Researcher: The target is TrmO, a tRNA methyltransferase from a Rhodospirillaceae bacterium.

Its sequence: MPQTASVTYIGKIITPYQNTDQCPGQARPENGTCQIVVNEEFAPAIQGLKIGGHIQVLYWFNQADRTALQRIPKWSKNNEMRGVFSIRSPMRPNPIALSTVEIFAIDENILTVTSMDCIDGTPLLDIKPYINQLEK

The starting nanobody: EVQLQASGGGLVQAGGSLRLSCAASRSLSDFILMGWYRQAPGKQRELVASITSRGRTNYPDSVKGRFAISRDNAENTVYLQMNSLKPEDTAVYYCNTVSRGLESFWGQGTQVTVSS

Structure prediction before any mutation:
């Protein structure tokens, strides 16, 4: 049996999208902004984030099919199956999504950021600072 | 369960003003975040104003200086004052609240049409 570990959702992402068909394909500035609400017990961890800074947001597609190991990507023109680690399908063993976003406002436990690509209420797992030299 | 009733939309000439109302079925003190979104034809829904429980407001550049979000805790109502309206402000406007338990609630939309 594979080993497992537990994670704690540290917040939620608030977007205007109610289902996956409404979501953009990627977080993009032209889609406006959305808000990340961090649970109050974790709010001190926001200290040091700055308006104008960029962060990597890790969030959980909690409705994903976690048994998927191969899929035909939506952009595929030849219907070739690919391993999920070679594509950004949310259907994967651990449906952790990653987006880099800009911070436009910080109000205690609420961050206003580049609009993200997920449905309203998507669980937040973690936030990391974006460091351009490491993330190229 | 929270019900949100948005109202106050209508037809207005460019340069005009409207005030939208969002009546909540429970105390606004239950919410940490309240906001207004809009969806223009052929576009995705976007945030146009938010207010936190501490009163901090946020606006995208497209409406900053023209729109003002506010609340009346006694009436359990969130408002959006829209001034200097432009044809590109034409959209269905939706209100949203987020509870302290991080549940998100959405109202039905109210149509705003700005004629040139």

Where is the site?

Modeller: Mostly on strands and loops, around the target's G11 to Y17, Q35 to E40, D107 to I110, and D120. Numbering is sequential along each chain, not by an antibody scheme. All structures and binding outcomes here are predictions from modelling, not measurements. Each mutant is made from, and compared with, the best design so far, called the template.

Researcher: I'm tempted to drop L33→S with S104→R. Would I miss a better binder?

Modeller: No, predicted binding declines sharply. In the template, L33 in CDR1 rests against the target's Q35 and I110, and S104 in CDR3 hydrogen-bonds to its D120. The mutant has no reliable pose. Lost hydrophobic cover or a crowded arginine could be responsible.

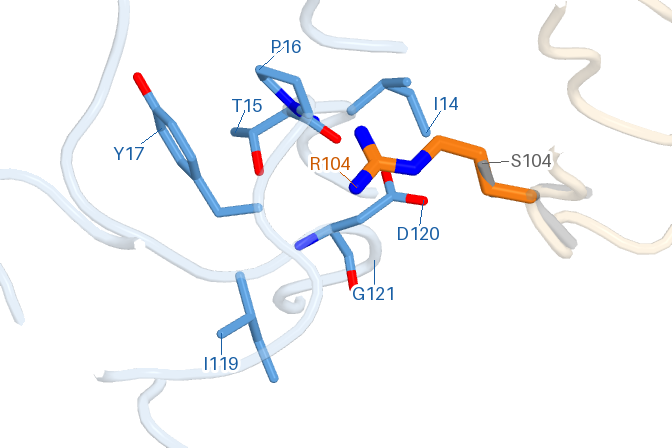
S104→R, with the mutant laid onto the earlier pose near the target's I14, P16 and D120; the old side chain is gray, the new one orange and the target blue. Here and below, any dashes link polar atoms that lie close in one sampled model; the description keeps to bonds found in a majority of the models.

Researcher: Say whether L33→V with N58→P raises binding.

Modeller: It doesn't; predicted binding is far lower, and the pose is uncertain. Valine may not reach the target's Q35 and I110 as leucine does. N58 in CDR2 only grazes the target's A105 and T112, but proline could distort the backbone there.

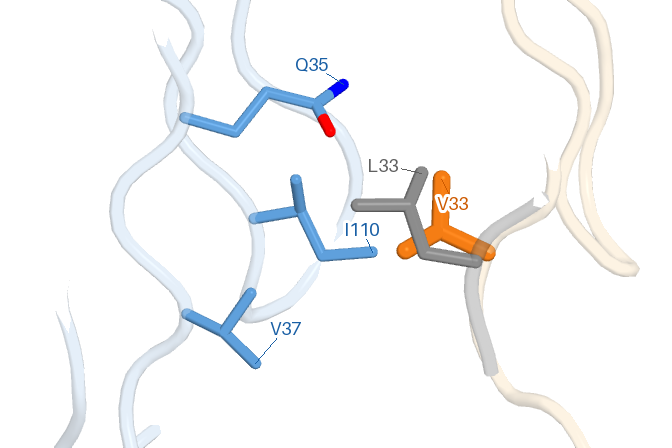
L33→V beside the target's Q35, V37 and I110.

Researcher: Can R100→Y out-bind the template?

Modeller: No, it is predicted to fall far short. R100 in CDR3 forms a salt bridge with the target's E40. Tyrosine is uncharged and the mutant finds no dependable pose, suggesting that this charge pair helps anchor the loop.

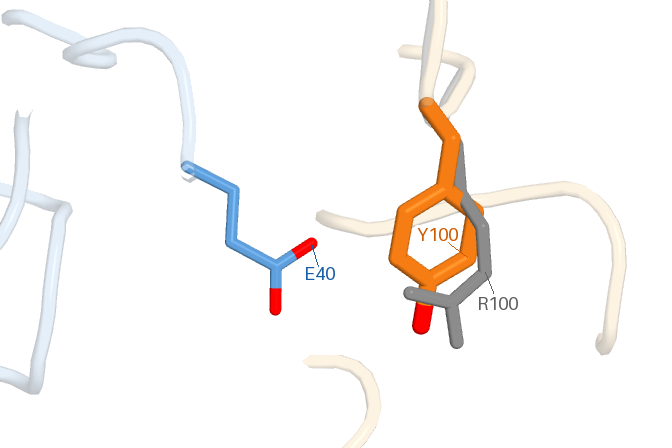
R100→Y near the target's E40.

Researcher: Does V98→I strengthen or weaken the complex?

Modeller: It weakens the modelled complex greatly. V98 in CDR3 sits against the target's I14. Isoleucine adds just a methylene, yet no convincing pose remains, so the fit may be too snug for extra bulk.

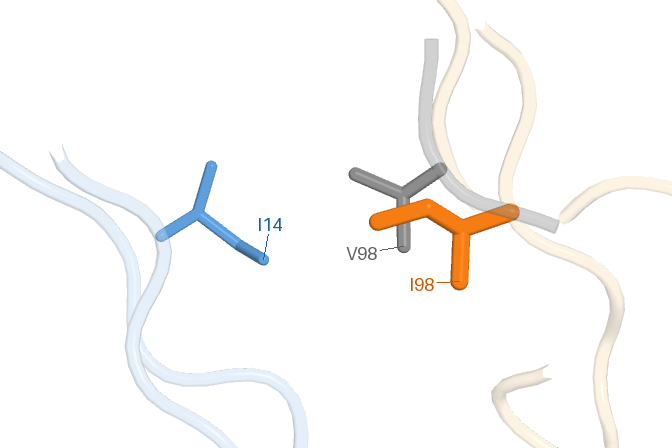
V98→I beside the target's I14.

Researcher: Should I expect L102→F with S104→T to boost binding?

Modeller: No, expect a steep decline. L102 in CDR3 lies against the target's G11, K12, V37 and N39, with a backbone hydrogen bond to K12. A rigid ring may not fit there, while threonine's methyl could hinder the bond to the target's D120. With the pose unresolved, neither edit can be singled out.

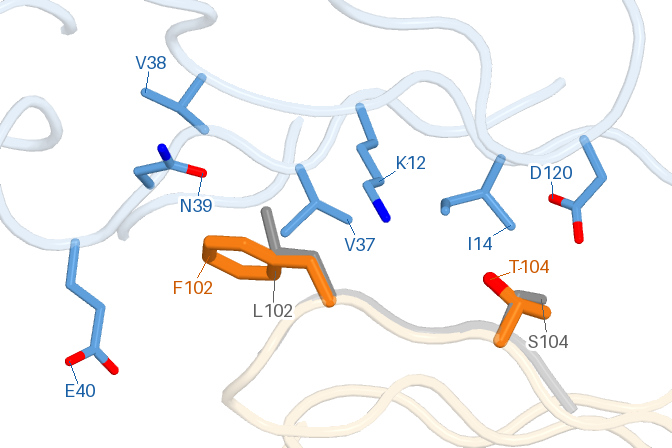
L102→F and S104→T near the target's K12, V37, N39 and D120.

Researcher: Is binding enhanced by S104→G alone?

Modeller: No, it is predicted to diminish, and the pose becomes unreliable. Glycine removes the hydroxyl that bonds to the target's D120 and makes the backbone more flexible. Either effect could unsettle CDR3.

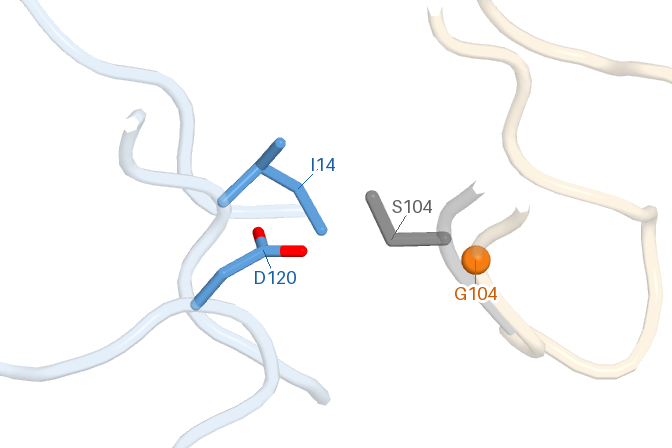
S104→G near the target's I14 and D120.

Researcher: Would dropping R56→K with G101→S mean missing a better binder?

Modeller: Yes, keep it; it is predicted to bind better and becomes the template. In CDR2, K56 retains arginine's contact with the target's D107 and adds a hydrogen bond to the backbone of its I106, although the nanobody's Q44 loses one to the target's Y17. Position 101 in CDR3 has no consistent contact before or after. The new bond may help, but serine could also be steadying the loop.

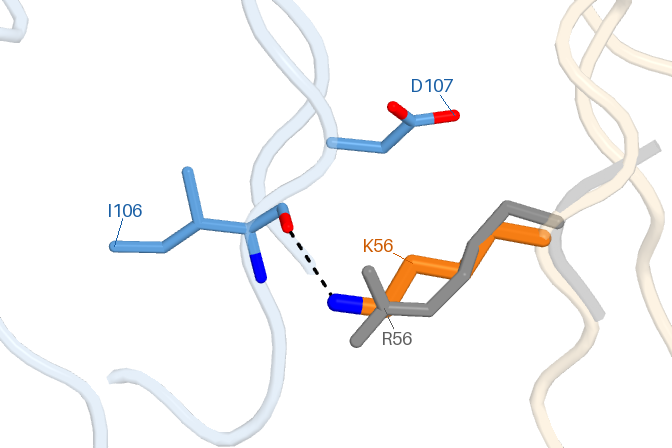
R56→K beside the target's I106 and D107.

Researcher: Say whether T52→A raises binding.

Modeller: It doesn't; it lowers predicted binding. T52 in CDR2 hydrogen-bonds to the target's D107 and nestles against D107 and I110. Alanine only brushes them. Threonine probably suits this spot by offering a hydroxyl to the acid and a methyl to the hydrophobic neighbour.

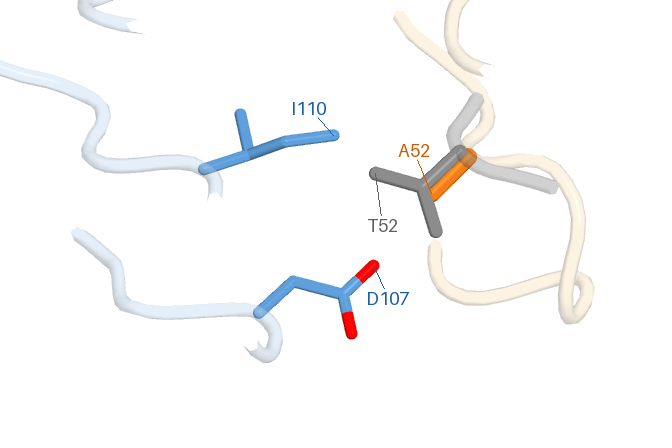
T52→A beside the target's D107 and I110.

Researcher: Can I32→L with L33→R out-bind the template?

Modeller: No, it falls far short in the prediction, without a trustworthy pose. I32 in CDR1 only skims the target's V37, N109 and I110 in this template. Arginine puts a charge where leucine covers the target's I110, a plausible problem, though position 33 never changes alone in these mutants.

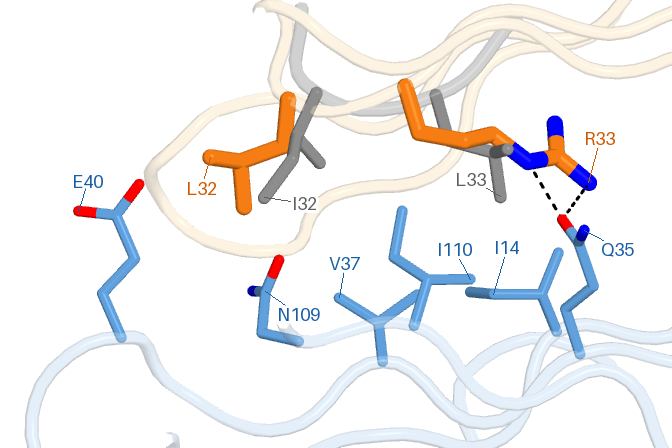
L33→R and I32→L near the target's Q35, V37 and I110.

Researcher: Does V98→S strengthen or weaken the complex?

Modeller: It weakens it greatly in the model, leaving no settled pose. Small, polar serine is a poor partner for the target's I14. Since isoleucine also fares badly, this position seems to need both valine's size and its hydrophobicity.

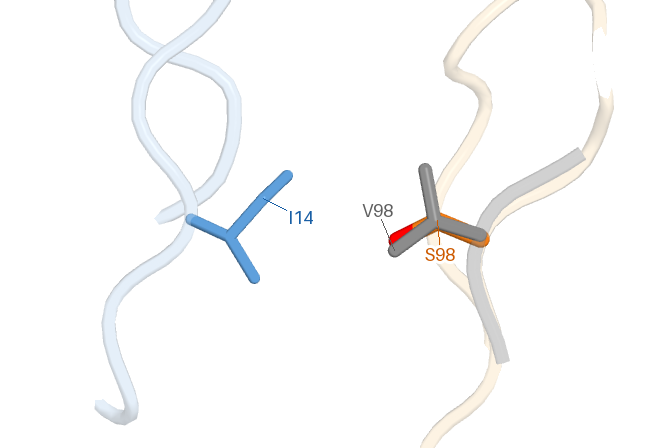
V98→S beside the target's I14.

Researcher: Should I expect a boost from K56→W with S104→N?

Modeller: No, expect a large decline. Tryptophan still touches the target's D107 but gives up the positive charge and the bond to its I106 backbone. Asparagine keeps a hydrogen bond to the target's D120, so preserving that bond is not enough for this pair.

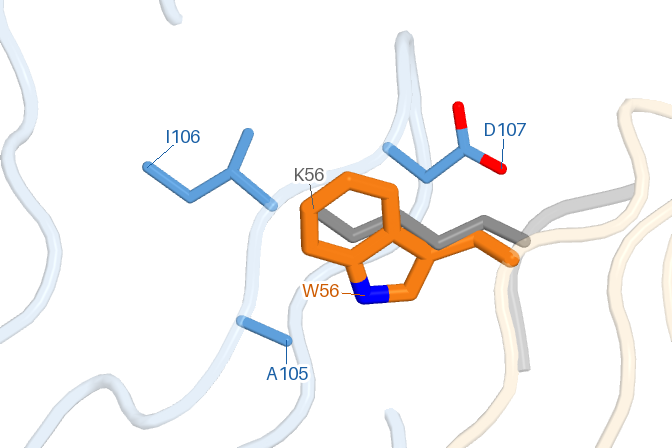
K56→W near the target's A105, I106 and D107.

Researcher: Is binding enhanced by I32→V with E103→D?

Modeller: Yes, the prediction is enhanced binding, and both edits enter the template. V32 stays peripheral, just grazing the target's V37, E40 and I110. In CDR3, E103 has no lasting contact, whereas D103 forms a salt bridge with the target's K12. The shorter acid may position its charge better, though valine's share is unknown.

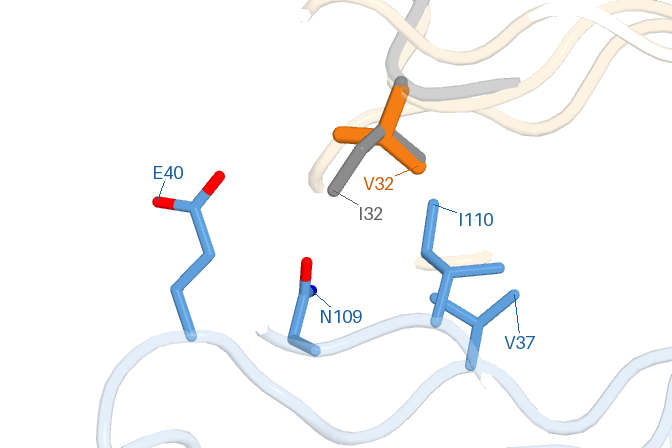
I32→V near the target's V37, E40, N109 and I110.

Researcher: I'm tempted to drop V32→Y with L102→S. Would I be missing an improvement?

Modeller: No, drop it; predicted binding plunges and the pose is in doubt. Serine would leave much of leucine's space by the target's G11, K12 and V37 empty, while tyrosine could crowd the edge of the site.

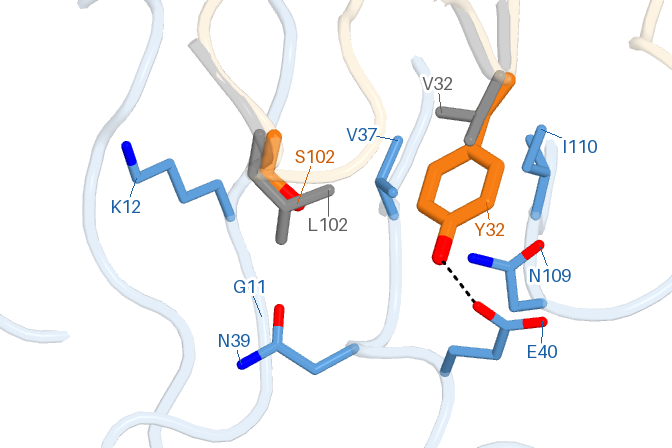
L102→S and V32→Y near the target's G11, K12, V37 and I110.

Researcher: Say whether V32→L with L102→Y raises binding.

Modeller: It doesn't; predicted binding is much lower, again with no credible pose. Both aromatics and serine now accompany losses at 102, suggesting that leucine's shape suits the surface by the target's K12 and V37. Each comes with another edit, however, and L32 appears in an earlier loss too.

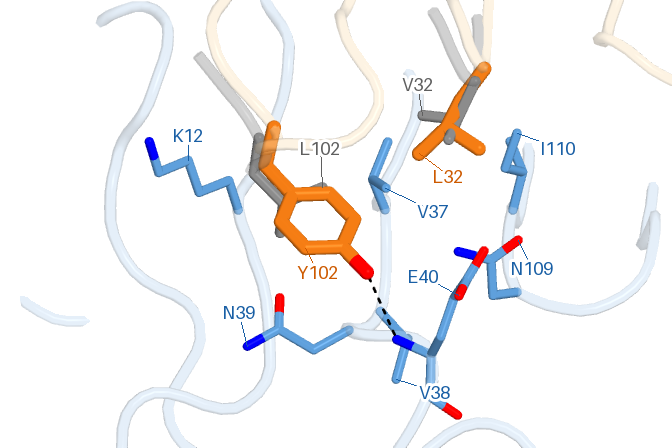
L102→Y and V32→L near the target's K12, V37, N39 and I110.

Researcher: Can N58→F out-bind the template?

Modeller: Yes, it is predicted to, and it becomes the template. Asparagine hardly reaches the target's Q35, A105 and T112, while phenylalanine settles against its T33, F104 and T112. The broad nonpolar ring probably covers a patch that was going unused.

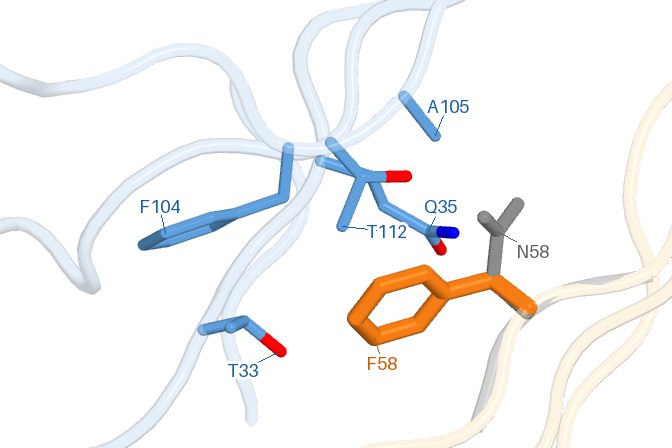
N58→F among the target's T33, Q35, F104, A105 and T112.

Researcher: Does K56→H with F58→L strengthen or weaken the complex?

Modeller: It is predicted to weaken it greatly. K56 now simply rests against the target's D107; histidine keeps that contact and adds a hydrogen bond. But leucine retains only the target's T112, losing its T33 and F104. The nanobody's R54 also loses its packing and backbone bond with the target's D107, and its bond to N109. Those losses seem to outweigh the gain.

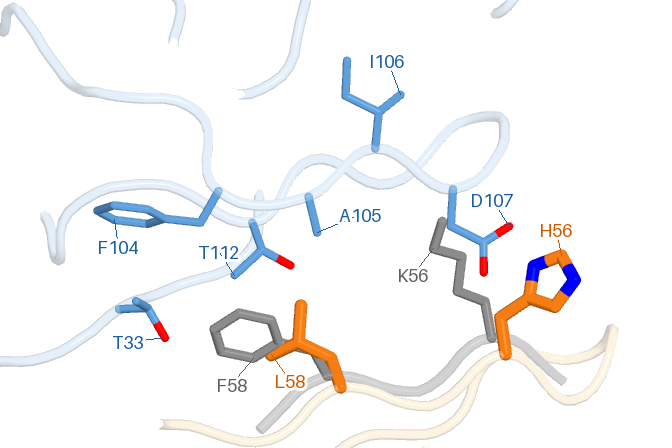
F58→L and K56→H near the target's T33, F104, D107 and T112.

Researcher: Should I expect S50→R with R100→Y to boost binding?

Modeller: No, expect a marked decline. S50 in CDR2 hydrogen-bonds to the target's Q35. Arginine keeps that bond, packs against Q35, bonds to the target's T112 and forms a salt bridge with its D107. Meanwhile the nanobody's R54 loses its hold on D107, perhaps through competition, and Y100 scarcely meets the target's E40. R100→Y is costly alone, so R50 may not be to blame, but it brings no rescue.

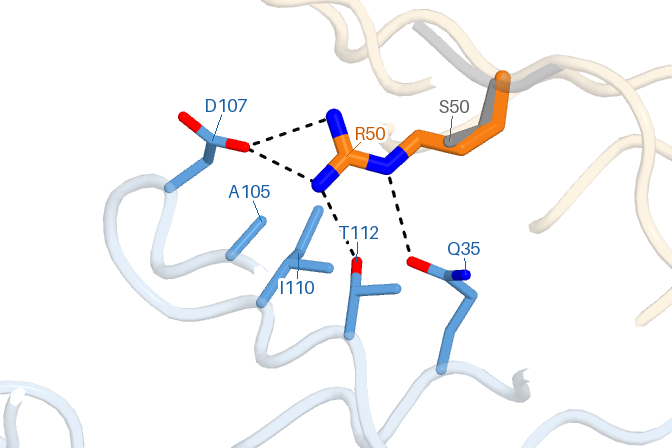
S50→R near the target's Q35, D107, I110 and T112.

Researcher: Which design is best overall?

Modeller: The one carrying I32→V, R56→K, N58→F, G101→S and E103→D. It is predicted to bind far better than the start, with a confidently modelled interface.

Its sequence: EVQLQASGGGLVQAGGSLRLSCAASRSLSDFVLMGWYRQAPGKQRELVASITSRGKTFYPDSVKGRFAISRDNAENTVYLQMNSLKPEDTAVYYCNTVSRSLDSFWGQGTQVTVSS

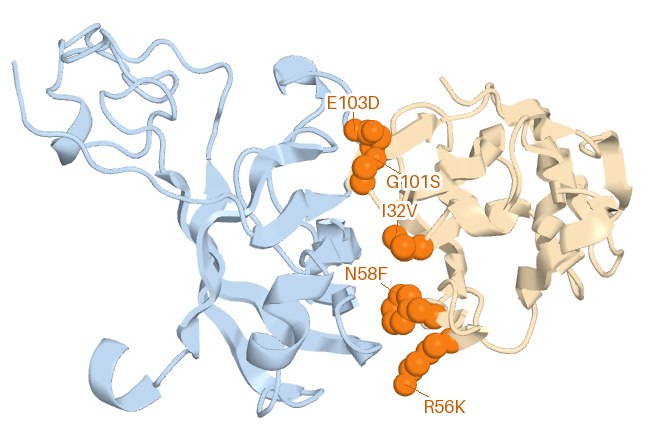
The whole final complex, with the target pale blue, the nanobody pale orange and side chains that differ from the start as orange spheres.

Researcher: What does this target want from a binder?

Modeller: The predictions favor closely fitted hydrophobic side chains alongside well-placed polar ones. Single edits give the clearest support: V98 against the target's I14, an aromatic F58 over its T33, F104 and T112, positive R100 opposite its E40, and the hydroxyls of T52 and S104 at its D107 and D120.

Paired edits suggest, less firmly, keeping leucine at binder positions 33 and 102, valine at 32, lysine at 56 and aspartate at 103. The model also has the nanobody's R54 pairing with the target's D107 and E108, S50 bonding to its Q35, and framework Y37, R45 and W106 gathered around its P16.

The predictions argue against resizing the snug aliphatic residues, removing the charge at 100, or adding contacts around the target's D107 at the expense of the nanobody's R54.